User: What surface does this nanobody cover on its target, an ORC1/DEAH AAA+ ATPase domain-containing protein from Actinomycetes?

Target sequence: MIDRVQGYYGFTRVPFGRDLAPSMLHQHNSHREAAARIAWCINNRAIGVVTGEVGAGKTVALKGAVASLDPARFTVIYQPNPEVGMRGLYDRIVTSLGGTPKYQSAALAAQASAALAAEVDERGRTPAVVIDESHLLDHHELDAIRMLTNYEMDSTTPFAVLLIGQPTLRKRMKHGVLAALDQRIAISYQMPTMSKEETASYIKHHLTIAGRSDPLFSDDAVDLIHLTSRGLPRSVNNIALQSLIAAFADEKSIVDESSTRLAITETHATD

Starting nanobody: QVQLVESGGGLVQPGRSLRLSCAASGYTLDYEQAAWYRQAPGKQRELVASIGVLDVTNYADSVKGRFTISRDNGKNTVYLQMNSLKPEDTAVYYCNVAYGRYWGQGTQVTVSS

Predicted starting complex, target first:
Amino acid sequence: MIDRVQGYYGFTRVPFGRDLAPSMLHQHNSHREAAARIAWCINNRAIGVVTGEVGAGKTVALKGAVASLDPARFTVIYQPNPEVGMRGLYDRIVTSLGGTPKYQSAALAAQASAALAAEVDERGRTPAVVIDESHLLDHHELDAIRMLTNYEMDSTTPFAVLLIGQPTLRKRMKHGVLAALDQRIAISYQMPTMSKEETASYIKHHLTIAGRSDPLFSDDAVDLIHLTSRGLPRSVNNIALQSLIAAFADEKSIVDESSTRLAITETHATD
Amino acid sequence: QVQLVESGGGLVQPGRSLRLSCAASGYTLDYEQAAWYRQAPGKQRELVASIGVLDVTNYADSVKGRFTISRDNGKNTVYLQMNSLKPEDTAVYYCNVAYGRYWGQGTQVTVSS
């Protein structure tokens, strides 16, 4: 099916596919803003929160921030999935800093704290603990992270902590049980979705990469994709691809609003 | 304990290519920093390339476009692909992980006619 769509529209590669090539036009400013705030957080040994919807480019922003750091001064410790619990985070910290994790959980927690201090005191490097998918942390785990940063009362810690996750993370941190952590957050940034104009540019960009620089989607189709996707790149990709398939099935030369409406209906029916 | 074993060095003519490998044991490279450094006779050890969190790479200006750092986490190995080698690339090349904490013994690369 997809090979026939590619041939019919003259694509040199499948547009909007799994290869989410960097969206150079759309995410340029939002990724740079998030990256700058992450880098500031790390440089200033602060606690920061960066949130965004799935597909908003949190990983791209994190990569940009890390690339801007002086590798001689900063030690980045990255926890990709906190579902392994606080023991998993302590294990990651100790291992990344060259230790052998202790078996007893209380000893491991103390070991992780000591390892962070030693990286600063003995090696002169600033640790940056980055916890991805932080919206998956429960309130006990978030409080444990606050306690890990409790190096001096009401002063900056010797290392940075960056929590990256979906927008629910930020809402949860506003609740009273996490007020102590919330008060310690120096940077809180929510990555925006694409505007209508950015969605249009995004669609055109992906078609151009696939070999079509002429308008293939009608303005009304693009507007409908934007409204339905809410400007989320993954949702735009899905709806745009399904719209191409629908237009192909009707032997249309362009992707019109009716093809897009059909794609949206079929996408929701399969949810 | 952490051990880093470099391989792939040797004597080559200018313009040729070499691929260095660094196999790690006792240390898992997933989501960790790794780097290649080199030290030419009479010079200080210098960073050649690094690969870090989310595969963020950094290169010395003298090797940009010619060298590529990569890793295979399944083999727990870091690579340095060195293309268009020049006599000034002659050095002992050292594998490093954990931001300077662990080092290999080094592998000699010599580029001469």

Advisor: It covers a strand carrying target T75, V76 and Y78, the neighbouring helix with K63 and A67, a helix end running from R92 to G98, and a charged patch of E119, R123 and R125. All the structures and binding effects here are computed, not measured. Numbering is sequential along each chain, with no antibody scheme.

User: Call the best design so far the template, and compare each step with it. If I introduce V53W in CDR2, does predicted binding go down?

Advisor: Yes, it drops sharply. Binder V53 rests against target V76 and Y78, whereas with tryptophan the complex cannot be modelled with confidence. The large ring probably has no room where the compact valine fits. The template is unchanged.

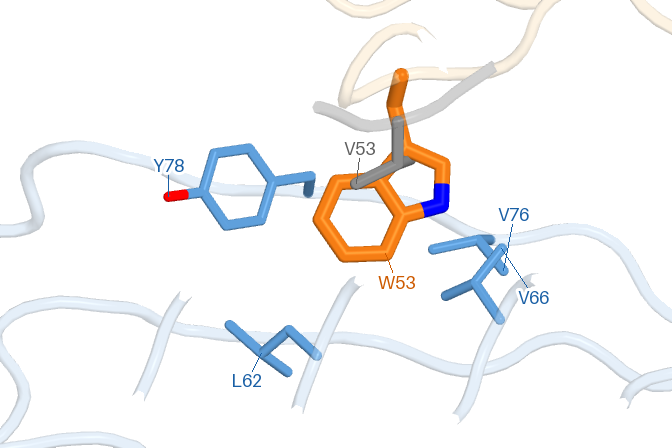
V53W, with the old side chain in gray, the new one in orange and target L62, V66, V76 and Y78 in blue. Only one of the repeated predictions is pictured each time, with dashes for its possible hydrogen bonds; the description keeps to bonds found in a majority of the models.

User: Is G100Y, in CDR3, favourable or unfavourable for binding?

Advisor: Favourable, in the prediction. The glycine only grazes target R123, while tyrosine hydrogen bonds to E119 and lies against E119, R123 and R125. A ring with a polar tip suits such a patch, since it can cover the long arginine side chains and still pair with a carboxylate. That apparently outweighs the contacts binder D30 and Y31 lose with target R92, and binder L54 with target T59. G100Y joins the template.

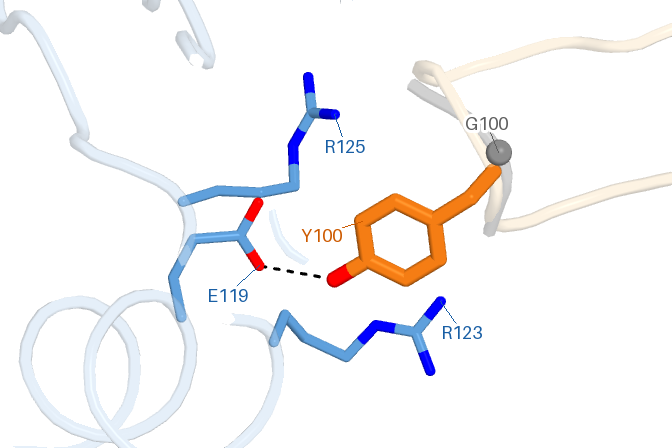
G100Y beside target E119, R123 and R125.

User: Does the Q33P variant bind less or more avidly than the template?

Advisor: Far less avidly, by prediction. Binder Q33, in CDR1, has no lasting contact with the target, yet proline leaves no reliable binding arrangement. Lost contacts cannot explain this. Proline restricts the backbone and lacks an amide hydrogen, so it may distort the nanobody itself. Q33 stays.

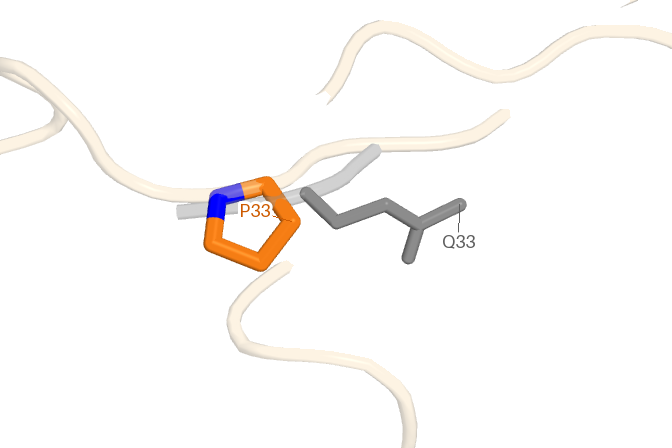
Q33P, with no target residue near enough to be drawn.

User: If I introduce Y100V, does binding go down?

Advisor: Yes, a steep drop is predicted. Valine keeps none of the tyrosine's contacts with target E119, R123 and R125, and binder R101 ends up near the like charge of R123. Valine seems too short to reach across the patch, and it has no hydrogen-bonding group on its side chain. The template keeps Y100.

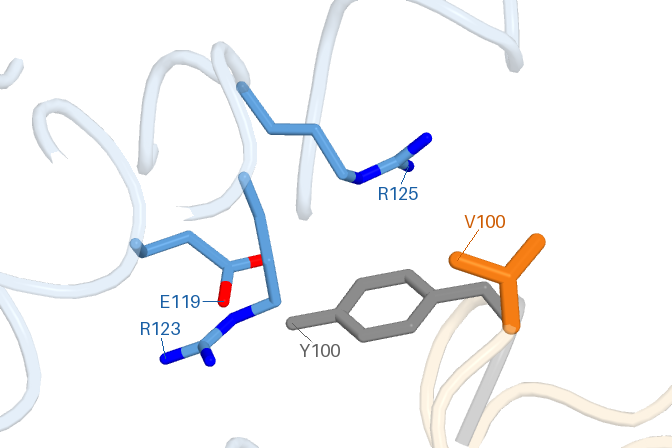
Y100V near target E119, R123 and R125.

User: Is E32Q, in CDR1, favourable or unfavourable?

Advisor: It is computed to be favourable. Glutamine gives up the salt bridge to target R92 but still touches S96 and hydrogen bonds to it. Binder Y31 regains its contact with R92, while binder Y27 loses one with target T95. Perhaps a neutral amide costs less to strip of water than a carboxylate, or lets Y31 settle against the arginine. E32Q is carried forward alongside G100Y.

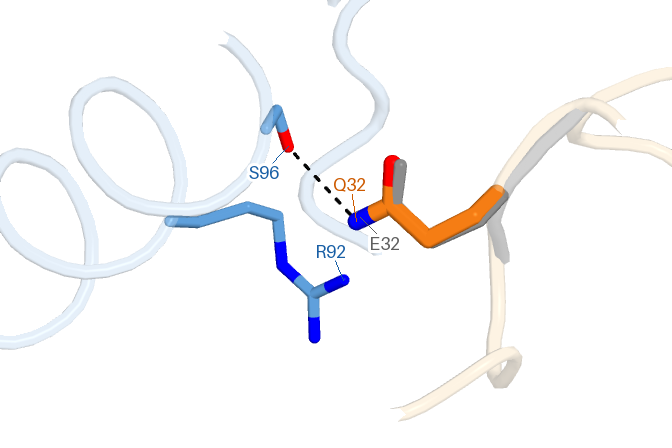
E32Q with target R92 and S96.

User: Does the Y100D variant bind less or more avidly?

Advisor: Less avidly, the prediction says. Aspartate forms a salt bridge with target R125, and binder Y99 gains a backbone hydrogen bond to R123. However, the ring's packing and its bond to E119 are gone, and binder R101 presses against the similarly charged R123. One charge pair does not appear to replace broad coverage, so the template stands.

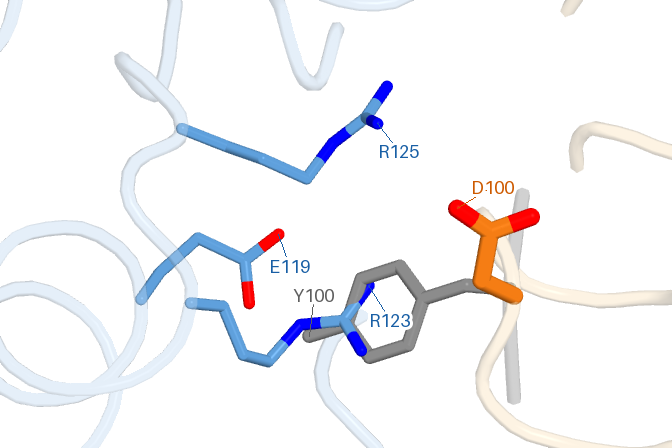
Y100D among target E119, R123 and R125.

User: If I introduce D30S, does binding go down?

Advisor: No, predicted binding holds about steady. In the template, this CDR1 aspartate merely brushes target R92, and serine does the same. The negative charge seems to contribute little here. With no gain, the template retains D30.

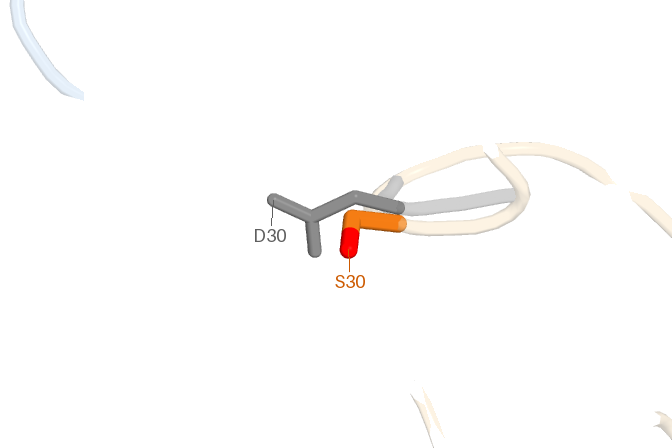
D30S, with no target residue within drawing distance.

User: Is Y100K favourable or unfavourable?

Advisor: Strongly unfavourable, as modelled. Lysine could in principle pair with target E119, but it finds no stable partner, possibly because R123 and R125 repel it. The tyrosine's contacts vanish, binder Y99 loses its hydrogen bond to the target V76 backbone, and binder R101 slips off target L97. A new bond from binder Q32 to target T95 does not make up for this. Y100 remains.

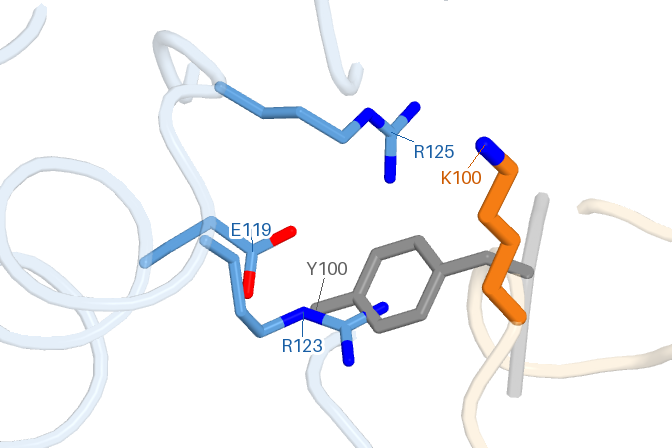
Y100K facing target E119, R123 and R125.

User: Does the T28S variant bind less or more avidly?

Advisor: About equally avidly, in the prediction. Neither threonine nor serine at this CDR1 position holds a contact with the target, so the missing methyl group probably matters little. Binder Y100 picks up a hydrogen bond to target R123, without a clear benefit. The template stays as it is.

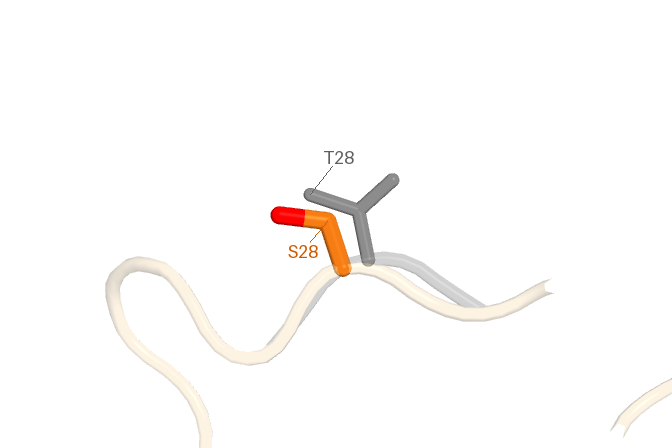
T28S, with no target residue close enough to show.

User: If I introduce A98T in CDR3, does binding go down?

Advisor: Yes, it is predicted to fall a long way. Binder A98 hardly meets target S96, whereas threonine sits against target G98. Binder Y102 gains a hydrogen bond to that glycine's backbone, but binder R101 loses its salt bridge with target E119 and lies near R123. The extra bulk may push CDR3 out of position. The alanine is kept.

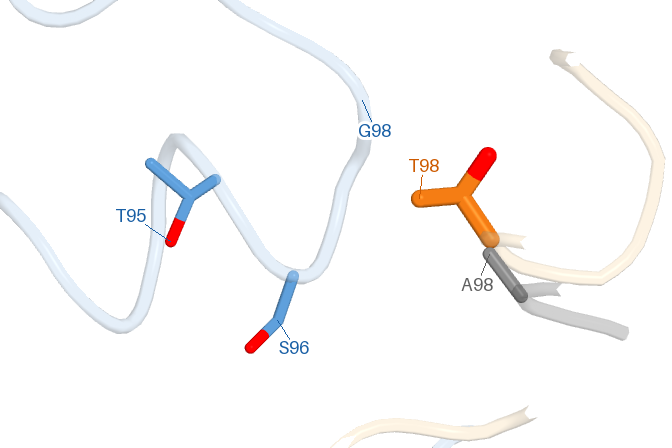
Binder mutation A98T next to target T95, S96 and G98.

User: Is A98V favourable or unfavourable?

Advisor: Unfavourable in the prediction, though less so than threonine. Valine contacts target L97 and G98, but binder Y99 loses its hold on target T75 and the V76 backbone, and Y100 loses its hydrogen bond to E119. Both branched replacements add local contact while disturbing their CDR3 neighbours, which suggests that the loop needs a small residue here. The template keeps its alanine.

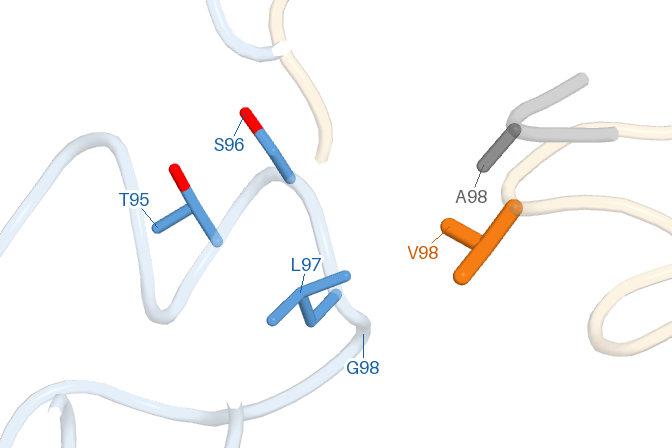
Binder mutation A98V beside target T95, S96, L97 and G98.

User: Does the L54W variant bind less or more avidly?

Advisor: Much less avidly, as computed. Binder L54, in CDR2, nestles against target L62, K63, V66 and Y78. Tryptophan keeps all of these and also reaches V76 and V130, while binder Y31 loses target R92. The contacts alone do not explain so large a fall; the ring may fit only with strain. L54 stays.

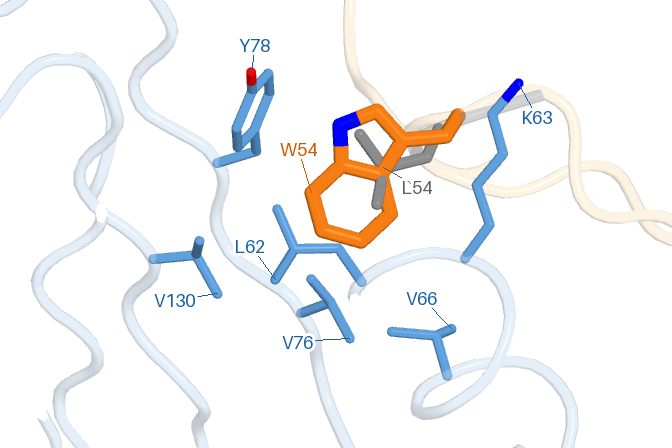
L54W among target L62, K63, V66, V76, Y78 and V130.

User: If I introduce Y100G, does binding go down?

Advisor: Yes, predicted binding drops. Glycine again only skims target R123, leaving the charged patch without the ring or its hydrogen bond to E119. Binder Y99 recovers a backbone bond to R123, but binder R101 sits near that arginine's charge. The tyrosine therefore seems to help with Q32 present too, and it stays.

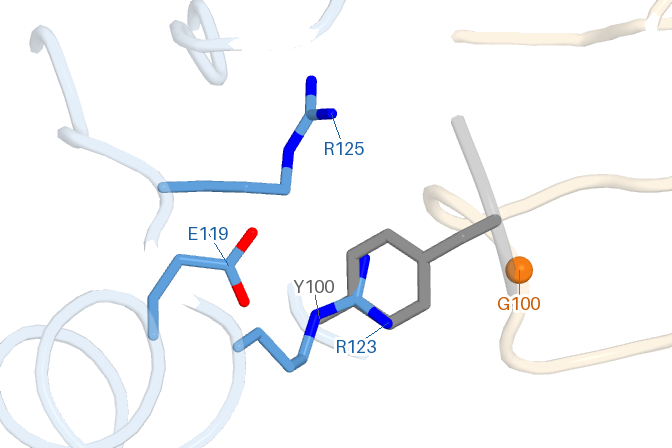
Y100G with target E119, R123 and R125.

User: Is R101D, in CDR3, favourable or unfavourable?

Advisor: Very unfavourable, by prediction. Binder R101 forms a salt bridge with target E119, hydrogen bonds to the L97 backbone and lies along L97 and G98. With aspartate, no dependable model of the complex emerges. A short acidic side chain probably cannot make those contacts and would be repelled by E119. The template keeps R101.

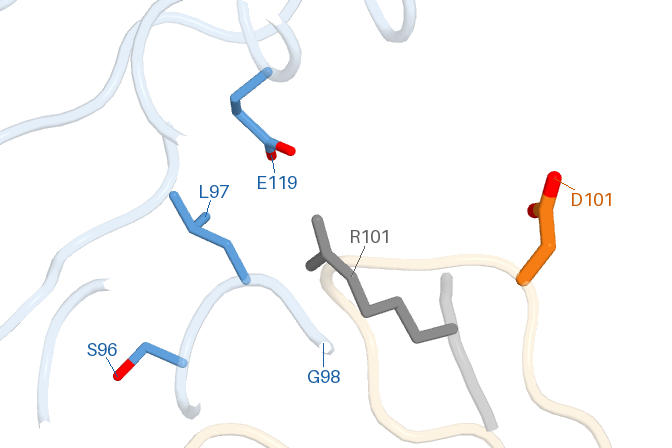
R101D near target S96, L97, G98 and E119.

User: Which design comes out best overall?

Advisor: The one carrying E32Q+G100Y. It is predicted to bind better than the starting nanobody, with moderate confidence in the modelled interface.

Final nanobody: QVQLVESGGGLVQPGRSLRLSCAASGYTLDYQQAAWYRQAPGKQRELVASIGVLDVTNYADSVKGRFTISRDNGKNTVYLQMNSLKPEDTAVYYCNVAYYRYWGQGTQVTVSS

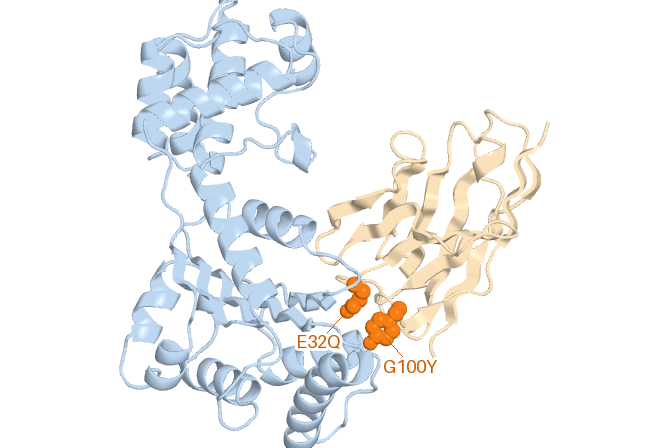
The whole final complex, with the target pale blue, the binder pale orange and the side chains changed by E32Q+G100Y as orange spheres.

User: So what does this target want from a binder?

Advisor: In CDR3, the predictions favour tyrosine at binder position 100, covering target E119, R123 and R125, and a long, positive arginine at 101, reaching E119 and the L97 backbone. In CDR2, they favour modestly sized hydrophobic side chains, V53 and L54, against the surface around target Y78. In CDR1, neutral Q32 is preferred to glutamate beside target S96. Binder Y31 on target Y78, P80 and R92, V56 on K63 and A67, and Y99 along the strand also carry the interface, though they go untested.

Binder positions 28 and 30 each tolerate serine. The predictions argue against tryptophan at 53 or 54, proline at 33, branched residues at 98, glycine, valine or a charged residue at 100, and aspartate at 101. An added contact or salt bridge is not enough to improve predicted binding, especially when neighbouring residues lose their own.